Q: What chemical problem does this site pose for a binder?

A: The target, a HigA2-like helix-turn-helix domain-containing protein from Aquitalea, presents a strand whose backbone needs hydrogen-bond partners, beside helices that mix greasy and charged side chains. An 89-residue minibinder has to suit both. All structures and outcomes here come from computation, and none from experiment.

Q: The target sequence is: MHHSPDPCIPSLSEDIKKSLIAELKQFVSTENEAINLGITAQQRLAILQQQTSYFTIDKLVDMVLRAGKRIHCTFEPSSR

The starting binder is: MKAEEYEVIILKMPKEDWIKYVRHAIRAAKNGDIEEMKQSATLLISVFYPPDNPLSIEEVRKAQRKFLKDKGAFLEFLDEVLKIIEEAQ

Folding the sequences together gives this model.
Amino acid sequence: MHHSPDPCIPSLSEDIKKSLIAELKQFVSTENEAINLGITAQQRLAILQQQTSYFTIDKLVDMVLRAGKRIHCTFEPSSR
Amino acid sequence: MKAEEYEVIILKMPKEDWIKYVRHAIRAAKNGDIEEMKQSATLLISVFYPPDNPLSIEEVRKAQRKFLKDKGAFLEFLDEVLKIIEEAQ
Repeated sequence: MHHSPDPCIPSLSEDIKKSLIAELKQFVSTENEAINLGITAQQRLAILQQQTSYFTIDKLVDMVLRAGKRIHCTFEPSSR
Repeated sequence: MKAEEYEVIILKMPKEDWIKYVRHAIRAAKNGDIEEMKQSATLLISVFYPPDNPLSIEEVRKAQRKFLKDKGAFLEFLDEVLKIIEEAQ
């Protein structure tokens, strides 16, 4: 048989978080960069270690926007 | 040097997956799932909110608060997002 209810949404949320964290890594390579964005040392380490479970989408978007970035999307051809 | 450049980050997902995410937000709004409405609104407003294409977290939070208090407005926004996604080939 097939997937249980809502198996796709947690995976989509993780993919979104992975993408946001990958972008944030570029902004927190030093402690000074993280401090300027209001990102704690613990958050910085979680970002550098790509710990998606440490964050929610809401918090990651907050960090990206505070860094002065805009968020756009592209639409890949779907295989599924 | 002082360049006021706005770097854009790109969220890459299949069109189908974007549609699934938006439809999930519609279901959350209809079911009164406040936490999921908040999470999805934050993301979708930041990516799709016209006409001012908000850049600041303050604008996103303002729109988010409006949508959490006015489910009808949130559903209208989500329908517009679906149109944008469906027309994007």

How do they meet?

A: The binder's strand pairs with the target's from Arg70 to Glu76, while its helices cover nearby hydrophobic residues. Each step makes its swaps on the running best and is compared with it.

Q: The first step makes I10L and I85E. Binder Ile10 rests on target Thr74, and binder Ile85 on target Phe75. What happens?

A: The pair is predicted to be severely damaging. Leu10 reaches target His72 as well as Thr74, and Glu85 stays against Phe75. A charge on that greasy ring may be costly, and leucine suits strands less than isoleucine does, but neither swap is isolated.

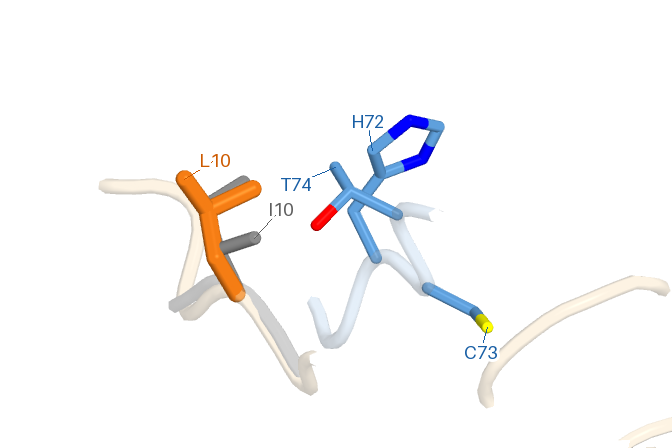
I10L near target His72, Cys73 and Thr74, with the old side chain gray, the new one orange and target residues blue. These views use one predicted model apiece and draw its polar contacts as dashes; a bond that most other predictions lack is treated as absent in the text.

Q: What about L11T? Binder Leu11 touches target Leu20 and Ile71, and its backbone hydrogen-bonds to His72 and Thr74.

A: This is predicted to be damaging. Thr11 contacts only target Ile16, and those backbone bonds disappear. A short, polar side chain probably anchors the strand poorly in this hydrophobic patch.

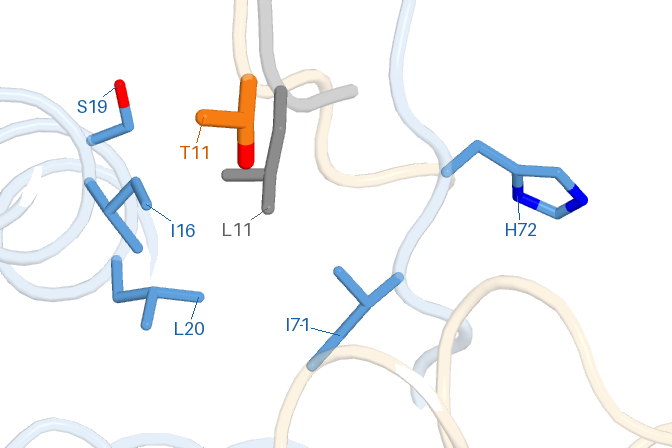
L11T among target Ile16, Ser19, Leu20, Ile71 and His72.

Q: Next come M13K and P14N. Binder Met13 meets target Ile16 and shares a backbone bond with Glu76, while binder Pro14 lies against target Ser78.

A: Together they are predicted to be tolerated, with no real change, so the start remains the running best. Lys13 has no lasting partner, and Asn14 grazes target Glu76. Binder Tyr21 and Phe48 pick up target Leu12 and Phe75 respectively, perhaps offsetting the losses.

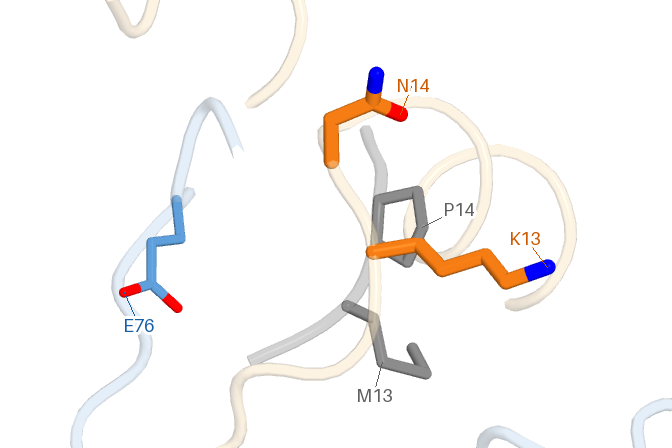
M13K and P14N near target Glu76, with the old binder laid onto the new pose.

Q: And V8Y with M13A? Binder Val8 sits against target Arg70 and His72, and Met13 still has target Ile16 and Glu76.

A: The combination is predicted to be advantageous and becomes the running best. Tyr8 keeps valine's partners, while Ala13 makes backbone bonds to both target Thr74 and Glu76. The ring may cover more surface, and alanine may let the strands close up, though the credit cannot be divided.

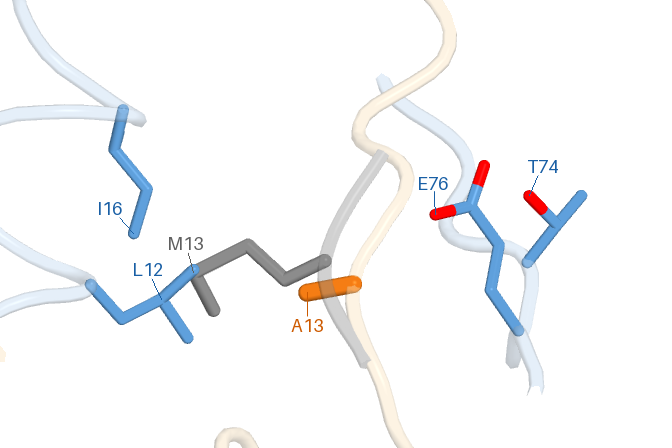
M13A beside target Leu12, Ile16, Thr74 and Glu76.

Q: How do E16D and R61P fare? Binder Glu16 brushes target Ser78. Binder Arg61 forms a salt bridge with target Asp62, but also lies near the like charge of Arg66.

A: They are predicted to be damaging. Asp16 still brushes Ser78, whereas Pro61 loses touch with the target. Proline gives up the salt bridge and can disrupt a helix, making it the likelier, though unproven, cause.

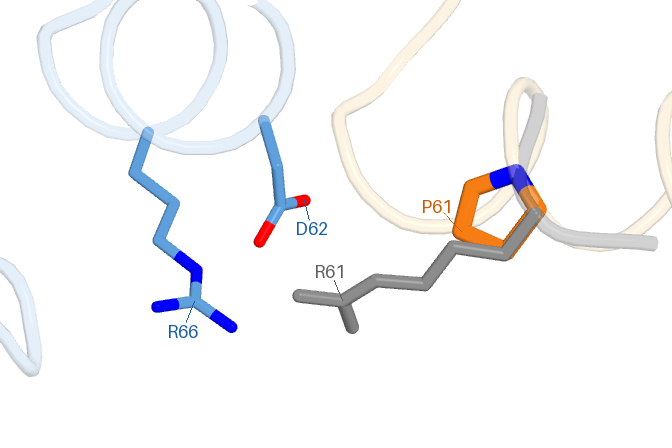
R61P near target Asp62 and Arg66.

Q: Consider K15E and W18E. Binder Lys15 leans on target Phe75, and binder Trp18 on target Leu12, Cys73 and Phe75.

A: This step is predicted to be very damaging, and the binder can no longer be placed reliably. With no trustworthy contacts to read, a plausible inference is that acids make poor cover for this hydrophobic surface, especially in place of a tryptophan.

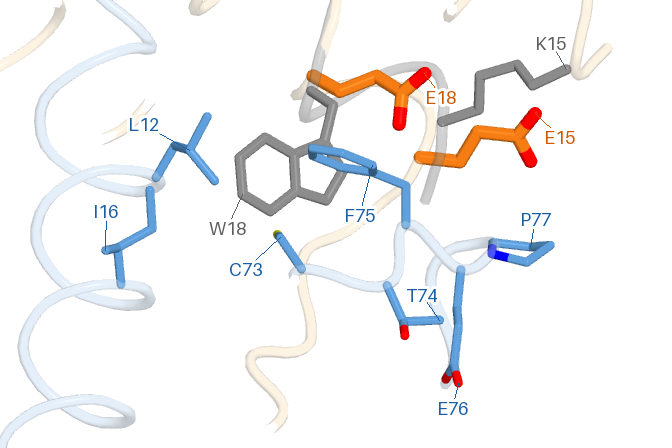
W18E and K15E with target Leu12, Ile16 and the stretch from Cys73 to Pro77.

Q: What does I57A do? Binder Ile57 touches target Leu65 and Arg66.

A: Trimming it is predicted to be advantageous, and Ala57 joins the running best. It keeps Leu65 and lets go of Arg66. Alanine favors helices, and its small size may let the binder's third helix settle more comfortably against the target.

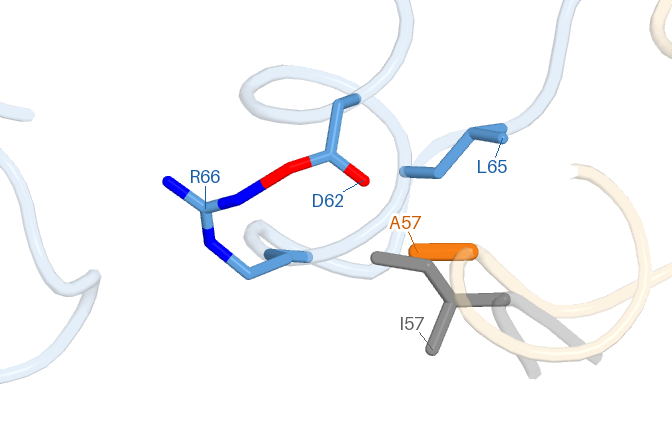
I57A facing target Asp62, Leu65 and Arg66.

Q: Then R27F and S46I? Binder Arg27 skims target Cys8, and binder Ser46 lightly meets target Val61, Leu65 and Ile71.

A: These swaps are predicted to be damaging. Phe27 finds no stable partner, while Ile46 presses on target Leu65, Arg70 and Ile71. The isoleucine may crowd the site, or the phenylalanine may be left exposed; the contacts do not settle it.

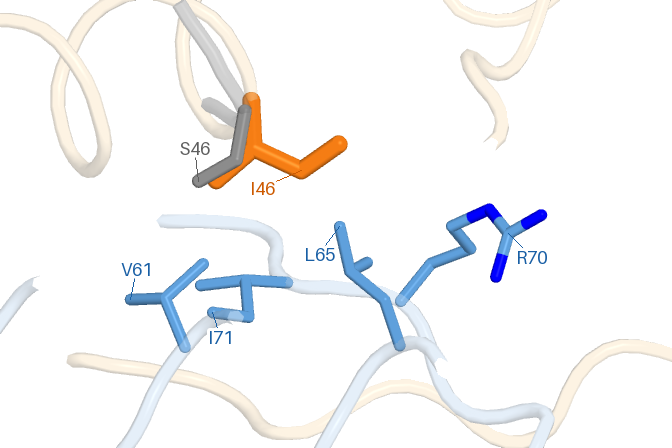
S46I among target Val61, Leu65, Arg70 and Ile71.

Q: Suppose that same lightly engaged serine changes alone, as S46A?

A: It is predicted to be tolerated, making no clear difference, and Ser46 stays. Alanine has the same faint contacts with target Val61, Leu65 and Ile71, suggesting that the hydroxyl contributes little.

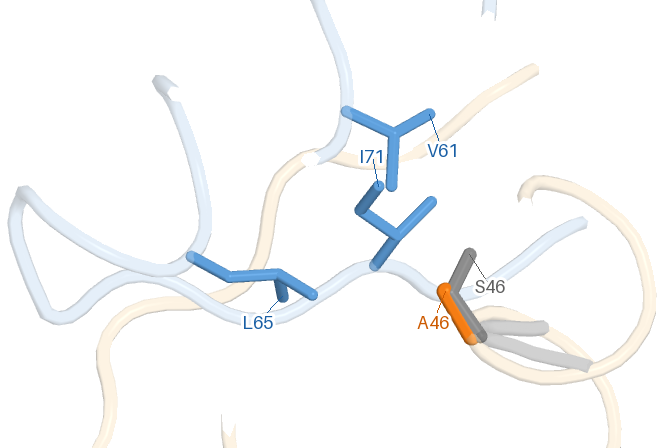
S46A near target Val61, Leu65 and Ile71.

Q: What if S46A comes with I9V? Binder Ile9 contacts target Leu20, Glu23, Val64 and Lys69, with backbone bonds to Arg70 and His72.

A: The pair is predicted to be tolerated, leaving the running best as it is. Val9 loses Leu20 and Val64 but keeps the rest, and Ala46 behaves as before. Strand pairing seems to matter more here than isoleucine's extra reach.

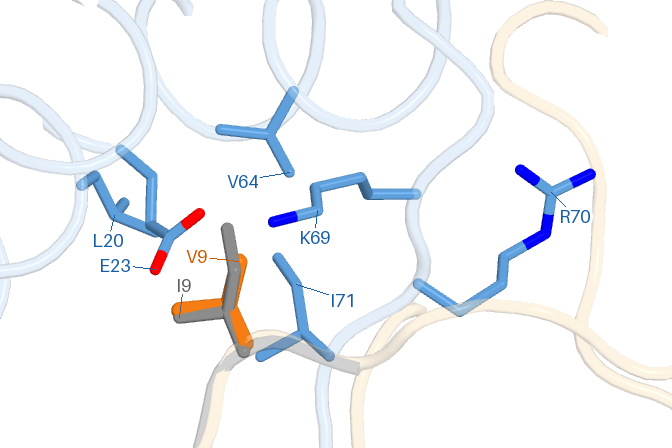
I9V with target Leu20, Glu23, Val64, Lys69, Arg70 and Ile71.

Q: Now V47M and R61K. Binder Val47 covers target Ile71 and Cys73, and binder Arg61 pairs with target Asp62, close to Arg66.

A: Both together are predicted to be tolerated, without a gain, and are not kept. Met47 covers the same residues, and Lys61 retains the salt bridge and the nearby like charge. Preserving each position's chemistry probably explains the even result.

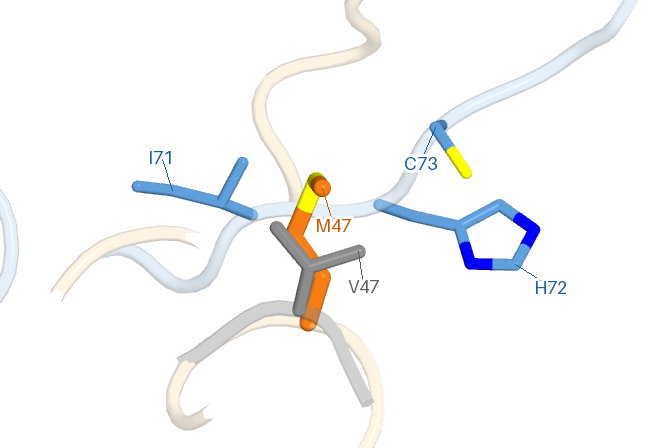
V47M against target Ile71, His72 and Cys73.

Q: How about Y21H? Binder Tyr21 spans target Pro10, Leu12 and Ser13.

A: Histidine is predicted to be damaging here. It holds only Leu12, and neighboring binder His24 slips off target Cys8. The smaller, more polar ring apparently covers this part of the target less well.

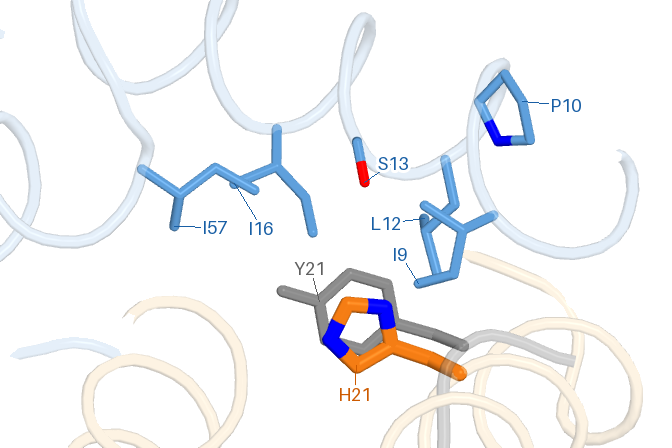
Y21H near target Ile9, Pro10, Leu12, Ser13, Ile16 and Ile57.

Q: And Q64V? Binder Gln64, in the third helix, has no persistent contact with the target.

A: The swap is predicted to be tolerated, with little effect, and is not carried forward. Valine makes no lasting contact either, as expected for a position outside the interface.

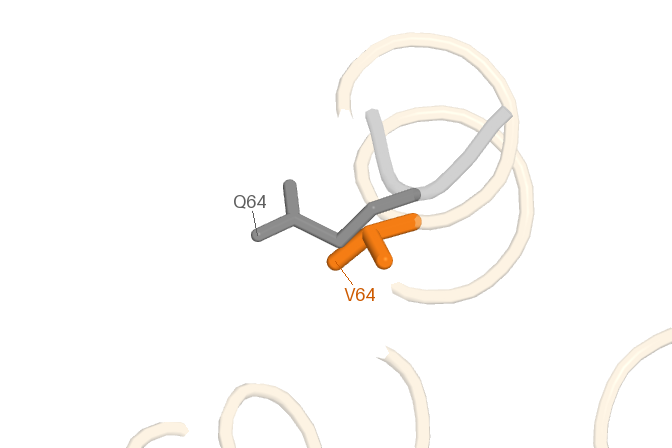
Q64V, with no target residue close enough to be drawn.

Q: Take K12S and S56D. Binder Lys12 lies along target Glu76, and binder Ser56, in a loop, just reaches target Leu65 and Arg70.

A: This pairing is predicted to be heavily damaging, and no dependable arrangement of the complex emerges. Losing a positive side chain beside Glu76 could matter, but this step alone cannot assign the cause.

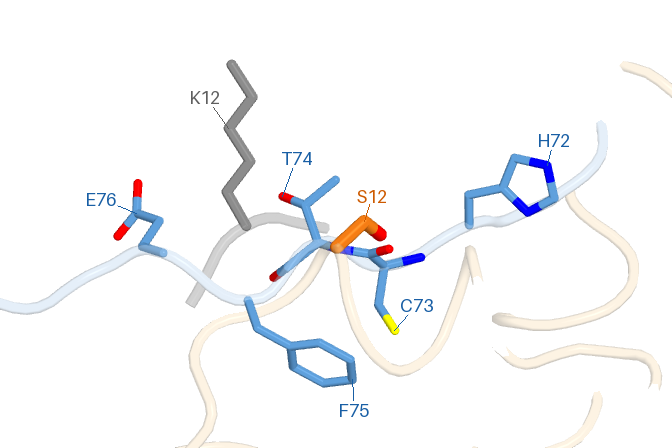
K12S beside target His72 through Glu76, with the variant laid onto the earlier design's pose.

Q: What comes of A57L? Binder Ala57 rests on target Leu65.

A: Leucine is predicted to be strongly damaging, although it touches target Asp62 and Arg66 as well as Leu65. Since alanine also outperforms isoleucine, the likely lesson is that bulk fits poorly here, pushing greasy atoms against charged neighbors.

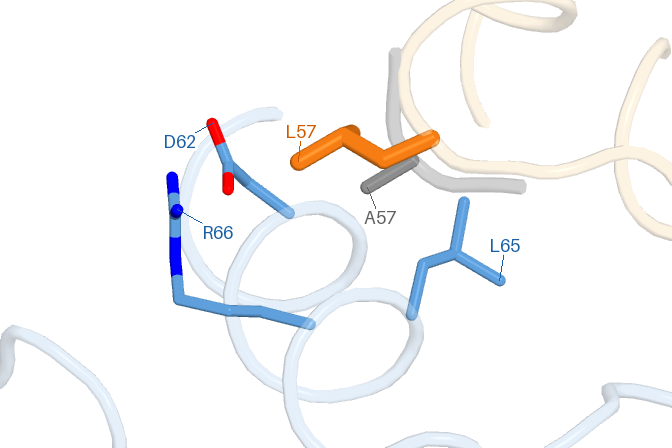
A57L facing target Asp62, Leu65 and Arg66.

Q: What of D17L with Y21Q? Binder Asp17 grazes target Leu12, and Tyr21 covers target Pro10, Leu12 and Ser13.

A: The step is predicted to be badly damaging. Leu17 and Gln21 both meet Leu12, but Gln21 reaches nothing else, and binder His24 loses target Cys8 and Pro10. This echoes Y21H and points toward the missing tyrosine, though Leu17 may contribute.

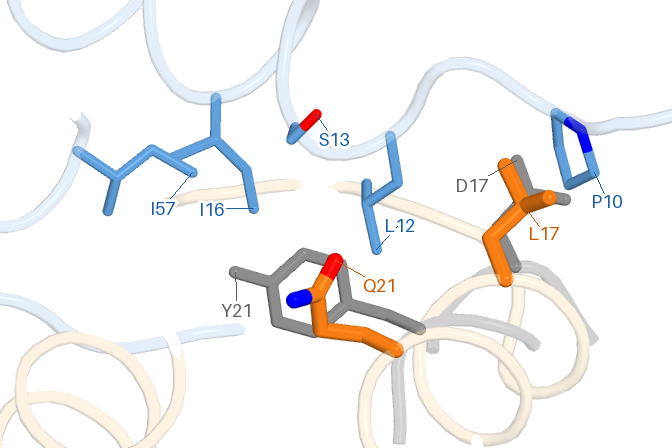
Y21Q and D17L near target Pro10, Leu12, Ser13, Ile16 and Ile57.

Q: And I9V with S56D? Binder Ile9 has its strand bonds and touches target Leu20, Glu23, Val64 and Lys69, while Ser56 skims target Leu65 and Arg70.

A: This combination is predicted to be advantageous and becomes the running best. Val9 keeps Glu23, Lys69 and the backbone bonds, and binder Tyr8 gains a hydrogen bond to target Arg70. Asp56 has no consistent target partner, so its contacts explain little. The earlier even result with I9V hints that Asp56 helps, perhaps by capping the third helix, but it is never tested alone. Its presence here also suggests that the earlier collapse involves K12S.

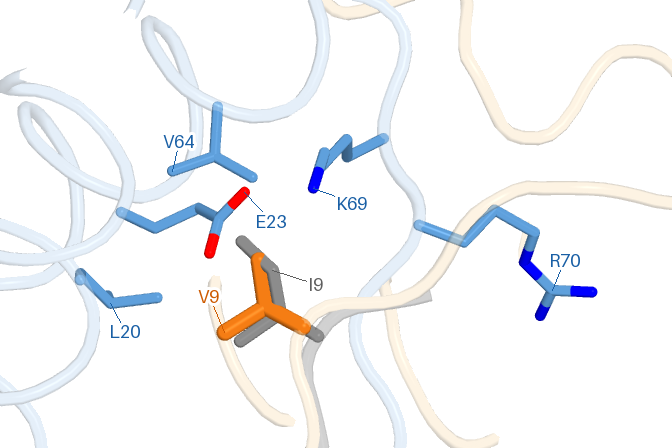
I9V beside target Leu20, Glu23, Val64, Lys69 and Arg70.

Q: Which design is best overall?

A: That one, carrying V8Y, I9V, M13A, S56D and I57A. It is predicted to be far better than the start, with a confidently modelled interface.

Its sequence is: MKAEEYEYVILKAPKEDWIKYVRHAIRAAKNGDIEEMKQSATLLISVFYPPDNPLDAEEVRKAQRKFLKDKGAFLEFLDEVLKIIEEAQ

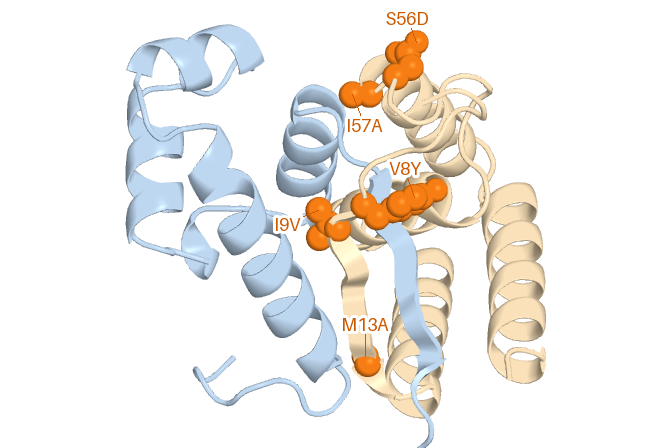
The whole final complex, with the target pale blue, the binder pale orange and side chains that differ from the start as orange spheres.

Q: So what does this target want from a binder?

A: The predictions favor a strand paired along target Arg70 to Glu76, with a hydrophobic anchor at binder Leu11 and valine or isoleucine at position 9. Tyr8 and Ala13 are favored as a pair, as are Val9 and Asp56. Binder Trp18 and Tyr21 supply broad aromatic cover around target Leu12, while Trp18, Val47 and Ile85 cover the greasy strand face formed by target Ile71, Cys73 and Phe75. Facing target Leu65, binder position 57 does best small, and position 46 accepts serine or alanine.

The predictions argue against bulk at binder position 57 and smaller polar residues at 11 or 21. With less certainty, because the swaps come in pairs, they also discourage acids against target Phe75, proline at binder position 61 and the loss of binder Lys12.